# Designing an antibody Fv against ribonuclease H

Our target was ribonuclease H, possibly a single domain of it: MKKIYDIFVDGSSLGNPGAAGGGFIIKNTQGEVLIEKSIPFGIKTNNEAEYMALIEALQYAQNNGIRRIRIFTDSELMYRQLGGKYKVKAPNLKLLYNYTLTLLKRFEKWDIIHIHRNLNKDADRLAKQAAMEVKK

We started from this Fv, with its heavy and light chains each numbered sequentially: VH: EVQLVQSGAEVKKPGESLKISCKGSGYSFTGPFIGWVRQMPGKGLEWMGIIFMTYSITRYSPSFQGQVTISADKSISTAYLQWSSLKASDTAMYYCARSDEWFPELEFWGQGTLVTVSS VL: DIQMTQSPSSLSASVGDRVTITCRASQSIIHKLNWYQQKPGKAPKLLIYADDKLQSGVPSRFSGSGSGTDFTLTISSLQPEDFATYYCQQRGIIPYTFGQGTKVEVK

This is the structural model for those sequences.
């Protein structure tokens, strides 16, 4: 039986654009945390930070031999864009979107799930920590 | 073998509450997702919502948001569908379904619970 | 919400016929289209997932094809046990909507 991993991601910007960061948490199917990452992104929009956080998580997963994933996000826009091919208008966001799709194709199986923000607090904390470090 | 056993048929009056159950056996129930599907008499399938058992996260179809409550008790491998105040239009067959490992394929289905709401 | 429209709503067929059922989504779907079979008085049964992948235990006469907004379930040679109602479902975006169903009846 092939292992499945759950990835919780969040991006945060202190302004739109503003000091931005991302957070991701990878868990096994029992809910045990395997890794947490907090990554500063410089000055970015909220939506850019959301995609960049996911990109960081996907690269980490790929580099660690993770082949089957479920992605949990509180970003409605990213969820609709990746899940239903909702139109991506902003040029910078379109580049991140296309790169994300390229990374996702490398996984044997992937899925994305939209969750309410109050259910993604740990990833939010990591993203906000990274954004605050950028502000310094 | 994975099995989902639903609680028995219910005959209710409008305004009454109801909680029906879906119990899993033959496989660990703590990892998979449980979805709920309604089928009104002579009609098609309607996706109602899902619970992610590991995280106790629920998501609903907009048509059912605020109309029902989906919940679970992982310790007894059981998911629930609950109404606080039934309507005649809630008369239907209700199925639970889950996936073995992957979300949210409705791979394994319960036998259904017929709910009849009439004056 | 993504609406799923099936065609036809019903059809009559004989054993041995090739049967084709279509499903059109109001928005593009990426590898998240499922097909189910339901017989009267029974729970639905998953046939096809991820557009074209055959569920374990499902006969190879069933196949799924299509991408984007247009998807097809094909039964290459209809058997007596295949008279049933068939539903498509998208699961890319909640709500994971079903099509209205296609009833396959004996001619």
């Amino acid at each position: 039986m092939k292992k499945i991993y759950d990835i919780f991601v969040d991006g945060s910007s202190l302004g739109n654009p503003g000091a931005a960061g991302g957070g991701f948490i990878i868990k096994n199917t029992q809910g045990e945390v395997l890794i947490e990452k907090s990554i500063p992104f410089g000055i970015k929009t909220n939506n850019e930070a959301e995609y960049m956080a996911l990109i960081e998580a996907l690269q980490y997963a790929q580099n660690n031999g993770i082949r089957r994933i479920r992605i949990f996000t509180d970003s409605e826009l990213m969820y609709r864009q990746l899940g239903g091919k909702y139109k991506v208008k902003a040029p910078n966001l379109k580049l991140l979107y296309n790169y994300t799709l390229t990374l996702l194709k490398r996984f044997e199986k992937w899925d994305i799930i939209h969750i309410h923000r109050n259910l993604n607090k740990d990833a939010d904390r990591l993203a906000k920590q990274a954004a605050m470090e950028v502000k310094k | 073998e994975v099995q989902l056993v639903q609680s028995g048929a219910e005959v209710k009056k409008p305004g009454e509450s109801l909680k029906i159950s879906c119990k899993g056996s033959g496989y660990s129930f703590t990892g998979p997702f449980i979805g709920w599907v309604r089928q009104m008499p002579g009609k098609g399938l309607e996706w109602m919502g899902i619970i992610f058992m590991t995280y106790s996260i629920t998501r609903y179809s907009p048509s059912f948001q605020g109309q029902v409550t989906i919940s679970a008790d992982k310790s007894i491998s059981t998911a629930y569908l609950q109404w606080s105040s039934l309507k005649a239009s809630d008369t239907a067959m209700y199925y639970c379904a889950r996936s073995d490992e992957w979300f949210p394929e409705l791979e394994f289905w319960g036998q259904g619970t017929l709910v009849t709401v009439s004056s | 919400d993504i609406q799923m429209t099936q065609s036809p709503s019903s059809l009559s067929a004989s054993v041995g016929d090739r049967v084709t059922i279509t499903c059109r989504a109001s928005q593009s779907i990426i590898h998240k289209l499922n097909w189910y079979q339901q017989k009267p008085g029974k729970a639905p049964k998953l046939l096809i997932y991820a557009d074209d992948k055959l569920q374990s235990g499902v006969p190879s006469r069933f196949s799924g094809s299509g991408s984007g907004t247009d998807f097809t379930l094909t039964i290459s040679s209809l058997q007596p046990e295949d008279f049933a109602t068939y539903y498509c479902q998208q699961r890319g975006i909640i709500p994971y909507t079903f099509g209205q169903g296609t009833k396959v009846e004996v001619k």

Everything I say about structures and binding came from a prediction model, and none of it was measured at the bench.

## 1. Heavy I57T, light S28A and light G92Y

Let's begin with three mutations made together: heavy I57T in CDR-H2, light S28A in CDR-L1 and light G92Y in CDR-L3. Heavy I57 lay against the target's I115 and L119, light S28 rested on target K85, and light G92 grazed target Y79 and G83.

Predicted affinity decreased sharply, so the starting design remained our baseline. The mutant had no reliable pose from which to read contacts. Threonine may have been too small and polar for the hydrophobic patch, or tyrosine too bulky for the glycine's place, but we could not separate these effects.

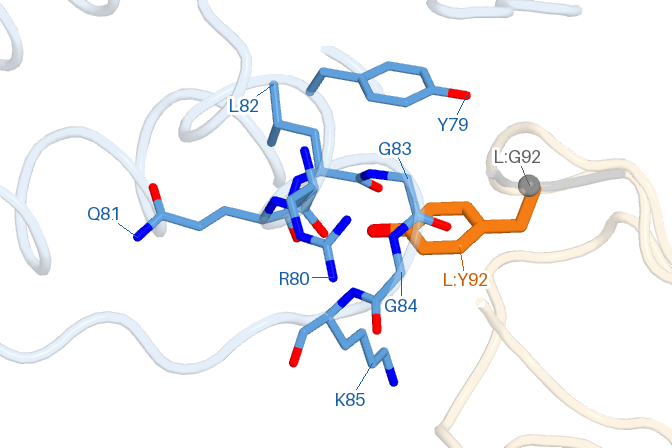
Light G92Y near target Y79, G83 and K85, with the mutant laid onto the earlier pose, the old side chain in gray, the new one in orange and target residues in blue. In every panel, a dashed line is a polar contact in that particular model; the text goes by what most predictions agree on, which may be fewer bonds.

## 2. Heavy F103S

Next came a single mutation in CDR-H3, heavy F103S. The phenylalanine had packed against R70 and I113 on the target's strands.

The modelled interface improved, and this mutant became the baseline. Residue 103 gave up that packing and formed a hydrogen bond with target K109. A small polar residue probably let the loop settle better against these charge-rich strands. Notice that an aromatic ring could touch the target and still be worth replacing.

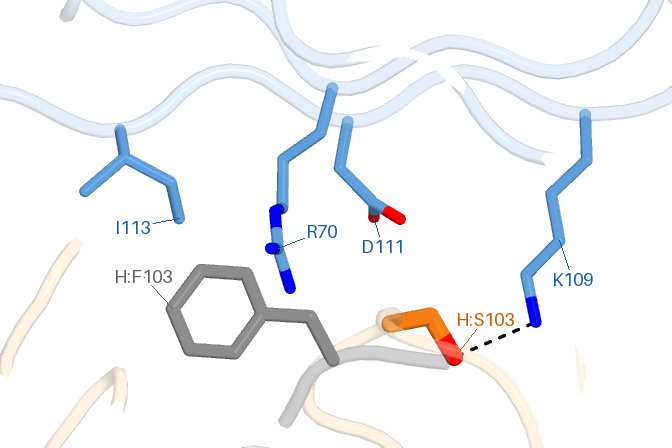
Heavy F103S with target R70, K109, D111 and I113.

## 3. Heavy R59E and light I93T

This mutant paired heavy R59E in CDR-H2 with light I93T in CDR-L3. The arginine touched target H114 and hydrogen-bonded to its backbone, while the isoleucine leaned on Y79 and R80 in a target helix.

The result was a large predicted loss, and we kept the baseline. The model could not place this mutant with confidence. Glutamate cannot donate a hydrogen bond as arginine does, and threonine offers a tyrosine ring less nonpolar surface, so either change could have been responsible.

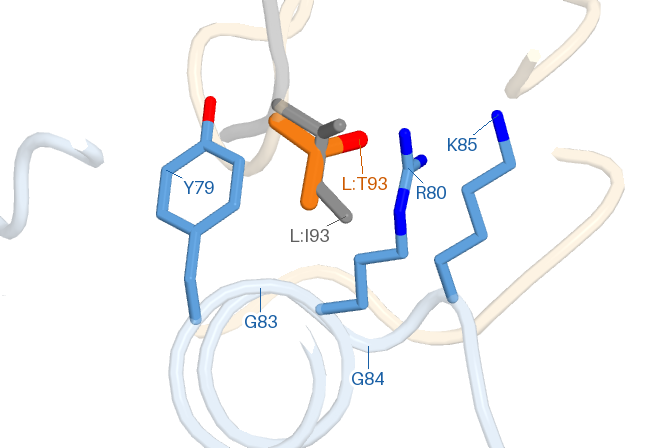
Light I93T beside target Y79, R80 and G83.

## 4. Heavy G31A, light G92V and light I93V

Here we had heavy G31A in CDR-H1, along with light G92V and light I93V. Heavy G31 just brushed target T29 and R70, and light G92 did the same to Y79 and G83. Light I93 still sat on target Y79 and R80.

This combination ranked lower and was dropped. Light V92 did pack against target G83, but light V93 held only Y79, and heavy A31 made no lasting contact. Shortening residue 93 or adding a methyl group at 31 may have cost more than the new packing returned.

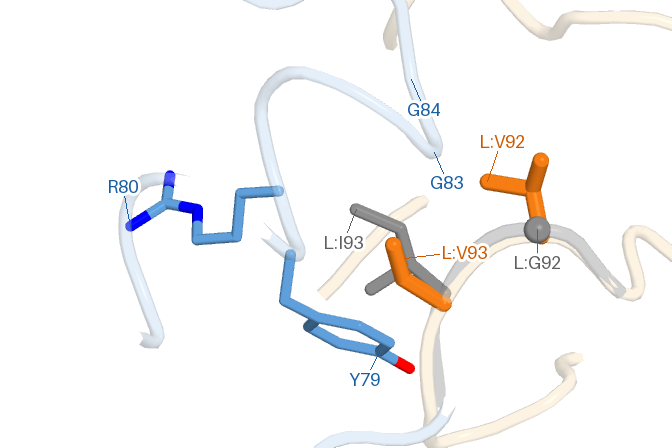
Light I93V and G92V with target Y79, R80, G83 and G84.

## 5. Light K32Y and light Y96L

Now consider light K32Y in CDR-L1 together with light Y96L in CDR-L3. The lysine formed a salt bridge with target D111 and a hydrogen bond to the backbone of W110. Light Y96 had no consistent contact.

Predicted affinity was essentially unchanged, and the baseline stood. Light Y32 preserved the bond to target W110 without the salt bridge, and light L96 made no steady contact either. That suggested this particular charge pair was dispensable.

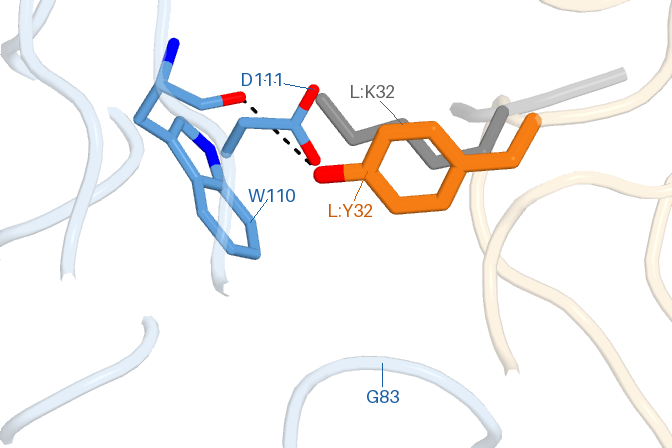
Light K32Y near target G83, W110 and D111.

## 6. Heavy P104M and light I93L

We returned to CDR-H3 with heavy P104M, accompanied by light I93L. The proline packed only against target D111, and the isoleucine against target Y79 and R80.

The pair came out ahead in the prediction, and both mutations were carried forward. Heavy M104 spread across the target's I4, I69, R70, K109, W110 and D111. A long, flexible side chain plausibly suited this surface, where the stems of charged residues lie alongside hydrophobic ones. Light L93 kept target Y79 and exchanged R80 for G83 and G84 at the helix end. Either mutation, or both, could have supplied the gain.

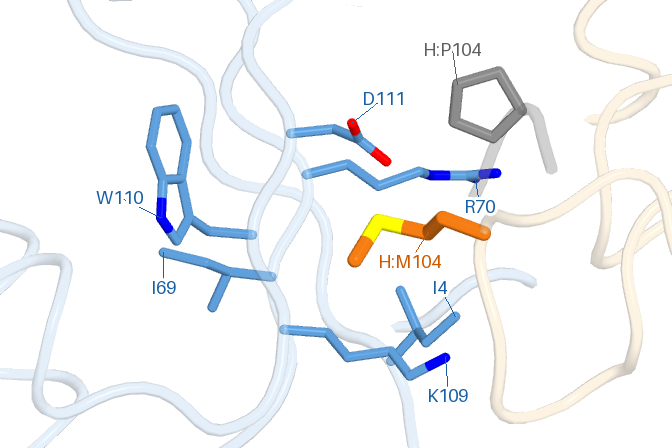
Heavy P104M among target I4, I69, R70, K109, W110 and D111, with the old binder laid onto the new pose.

## 7. Heavy W102E

The same loop then received heavy W102E alone. By this stage the tryptophan lay against target K2 and hydrogen-bonded to that residue's backbone, while its own backbone bonded to target R68.

We saw a predicted gain, which gave us a new baseline. The glutamate retained only the backbone bond to target R68, so the contacts themselves did not explain the gain. My inference is that a negative charge suited the neighbourhood of target K2 and R68 better than a large ring did.

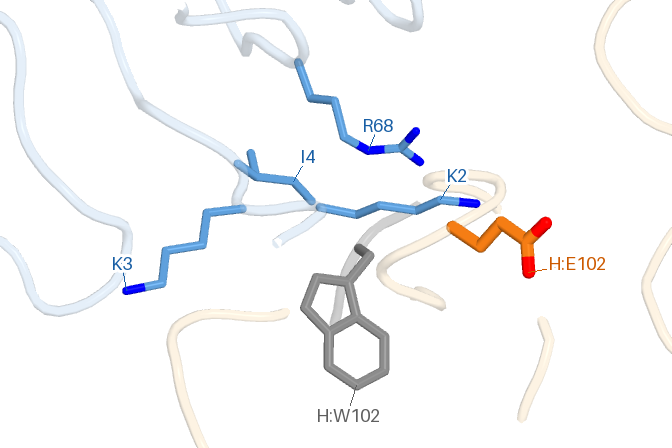
Heavy W102E with target K2, K3, I4 and R68.

## 8. Heavy P32V, light S28I and light L93M

This mutant combined heavy P32V in CDR-H1 with light S28I and light L93M. The proline skimmed target R70, the serine rested on target K85, and the leucine covered target Y79, G83 and G84.

The modelled interface deteriorated, so none of these was kept. Heavy V32 still only skimmed target R70, and light I28 left K85 for glancing contact with G83 and G84. Light M93 reached target Y79, R80, G83 and K85, so a wider reach did not guarantee a better design. Losing the proline's rigidity or the serine's contact may have mattered.

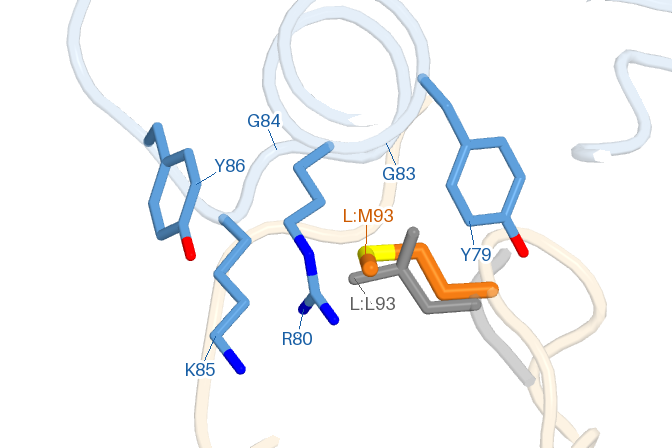
Light L93M with target Y79, R80, G83, G84 and K85.

## 9. Heavy Y55P and heavy I57F

Both mutations here fell in CDR-H2: heavy Y55P and heavy I57F. The tyrosine hydrogen-bonded to target D6 and packed against D6, F8, K27 and F72. The isoleucine sat among target F8, F72, I115 and L119.

This mutant came out behind in the prediction, and the baseline held. Heavy P55 kept target F8 and F72 but lost D6 and K27, while heavy F57 traded F8 for I113. Nearby, heavy T54 let go of target T29 and heavy F52 lost R70, although heavy E105 picked up K109. Proline probably removed a useful polar anchor and disturbed the loop, though the phenylalanine may have contributed.

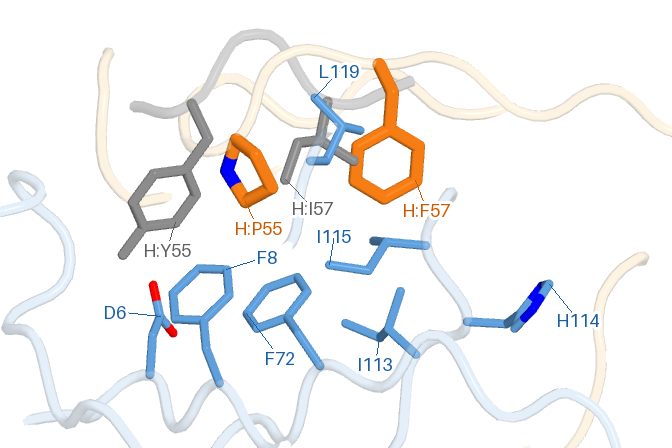
Heavy Y55P and I57F with target D6, F8, F72, I113, I115 and L119.

## 10. Light I30L, light G92I and light I94E

On the light chain, we then tested I30L, G92I and I94E together. Light I30 packed against target K85, light G92 had only fleeting contact with Y79 and G83, and light I94 bonded to Y79 through its backbone.

Predicted affinity increased, and all three entered the baseline. Light L30 moved onto target W110, and light I92 packed against both W110 and G83. Light E94 kept the backbone bond, which needs no particular side chain. Elsewhere, heavy Y55 added a hydrogen bond to the backbone of target N28 and heavy R59 reached I113, though heavy E105 drew near the like-charged D111.

Covering the target's tryptophan with aliphatic side chains was a plausible source of the gain. Remember, though, that the similar valine at light 92 appeared in a mutant that ranked lower, and neither was tested alone.

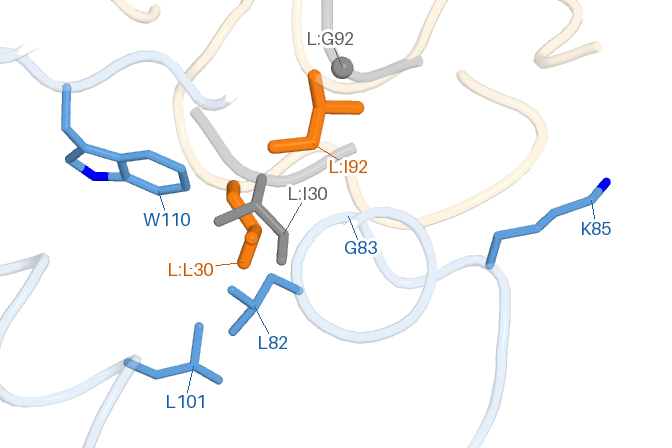
Light I30L and G92I near target G83, K85 and W110.

## 11. Heavy S28N, heavy T54V and light D51A

Next were heavy S28N in CDR-H1, heavy T54V in CDR-H2 and light D51A in CDR-L2. Only the threonine steadily engaged the target, touching T29 and Q30 and hydrogen-bonding to the backbone of T29.

The mutant ranked about level with the baseline, which we retained. Heavy V54, lacking a hydroxyl, kept just the contact with target Q30, and the other two positions stayed disengaged. Heavy Y55 lost its bond to target N28 and light I92 its contact with W110, while heavy E102 gained packing against K2. Those lost contacts were apparently either modest in value or compensated.

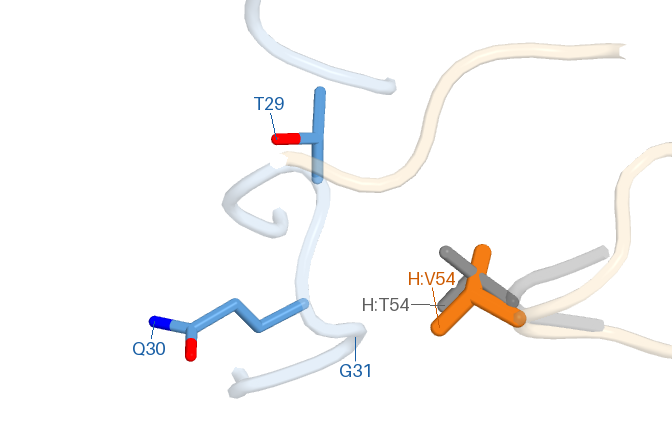
Heavy T54V beside target T29, Q30 and G31.

## 12. Heavy T58I

Heavy T58I changed a CDR-H2 residue that had no persistent contact with the target.

There was no appreciable predicted gain or loss, so the threonine stayed. The isoleucine found no partner either, presumably because this position pointed away from the target even though both its neighbours engaged it.

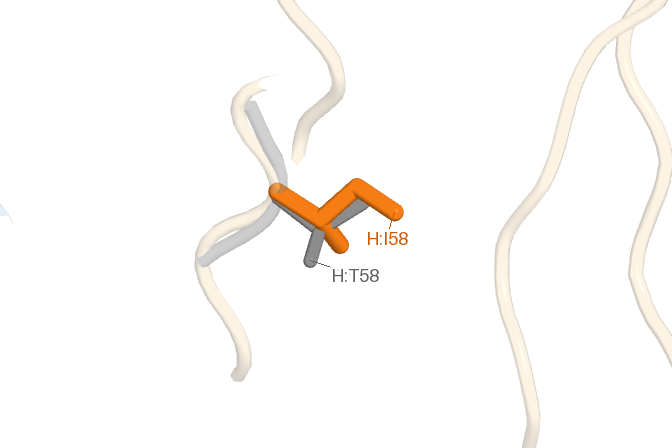
Heavy T58I, with no target residue close enough to be drawn.

## 13. Light Y96W

With light Y96W, we enlarged a ring that by now lightly touched target Y79 and I112.

The modelled interface was about as good as before, and the baseline did not change. The tryptophan packed against target I113, and heavy S28 and T30 formed hydrogen bonds with target Q30. These additions brought no clear benefit. Recalling the earlier leucine, I would infer that light 96 was a tolerant position.

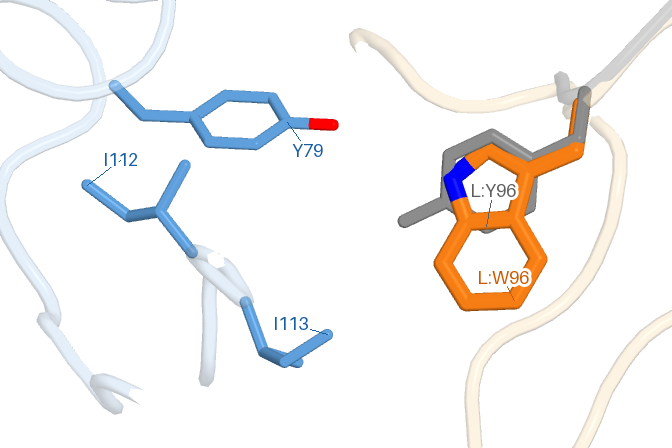
Light Y96W with target Y79, I112 and I113.

## 14. Heavy G31Q and light Q27D

This mutant joined heavy G31Q with light Q27D in CDR-L1. The glycine's backbone now hydrogen-bonded to target R70, and the glutamine bonded to the backbone of target G83.

It ranked far lower and was set aside. Heavy Q31 kept the bond to target R70 and touched T29, while light D27 exchanged G83 for a salt bridge with K85. Heavy E101 also gained a backbone bond to target R68. However, heavy T54 lost its bond to target T29 and its contact with Q30, and heavy Y55 lost its bond to N28.

Similar losses had been tolerated in mutant 11, so they hardly explained a drop this large. Both mutants that replaced heavy G31 ranked lower, hinting at little room there, but both carried other mutations.

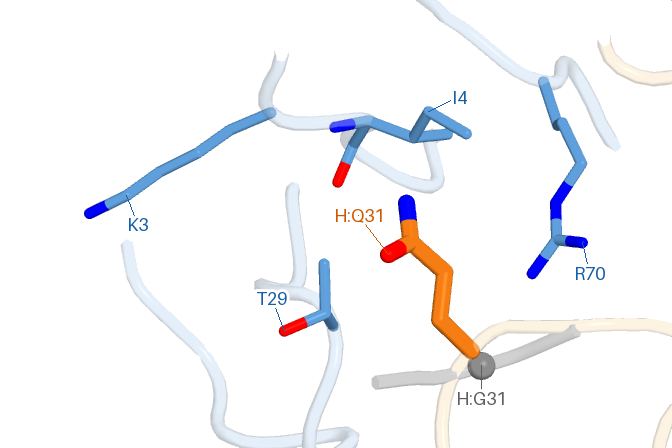
Heavy G31Q near target K3, I4, T29 and R70.

## What the predictions favored

The best design was mutant 10, which ranked far higher than the start and had a confidently modelled interface. It carried heavy W102E, F103S and P104M, and light I30L, G92I, I93L and I94E.

Here is its sequence: VH: EVQLVQSGAEVKKPGESLKISCKGSGYSFTGPFIGWVRQMPGKGLEWMGIIFMTYSITRYSPSFQGQVTISADKSISTAYLQWSSLKASDTAMYYCARSDEESMELEFWGQGTLVTVSS VL: DIQMTQSPSSLSASVGDRVTITCRASQSILHKLNWYQQKPGKAPKLLIYADDKLQSGVPSRFSGSGSGTDFTLTISSLQPEDFATYYCQQRILEPYTFGQGTKVEVK

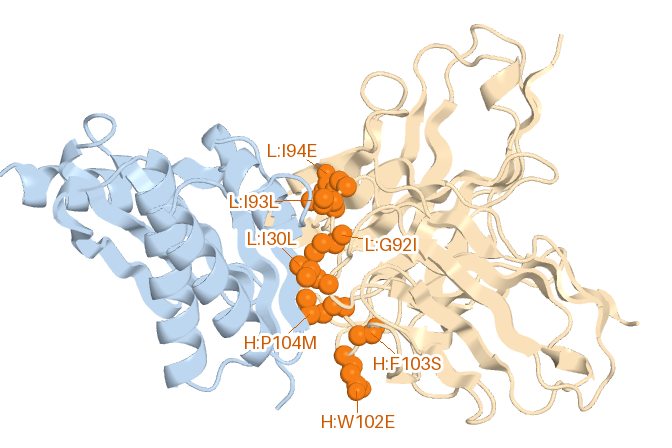
The final complex, with the target in pale blue, the binder in pale orange and side chains that differ from the start as orange spheres.

So what did this target want from a binder? Along its basic strands, the predictions favored acidic heavy E102, small polar heavy S103 and flexible hydrophobic heavy M104. In the final model, heavy E102 formed a salt bridge with target K2 and heavy E105 with K109. The clearest evidence was for avoiding the original aromatics at heavy 102 and 103, since each was replaced on its own.

The target's patch of F8, F72, I113, I115 and L119 was covered by heavy F52, Y55 and I57, with heavy Y55 also bonding to D6 and heavy R59 to the H114 backbone. Around target Y79, G83 and W110, the predictions favored leucine at light 30 and 93 and isoleucine at light 92. Light R91 and K32 paired with target D111, although the lysine appeared replaceable.

The remaining cautions all came from combined mutations. The predictions favored keeping glycine at heavy 31, leaving heavy Y55, I57 and R59 intact, and avoiding tyrosine at light 92 or shorter side chains at light 93.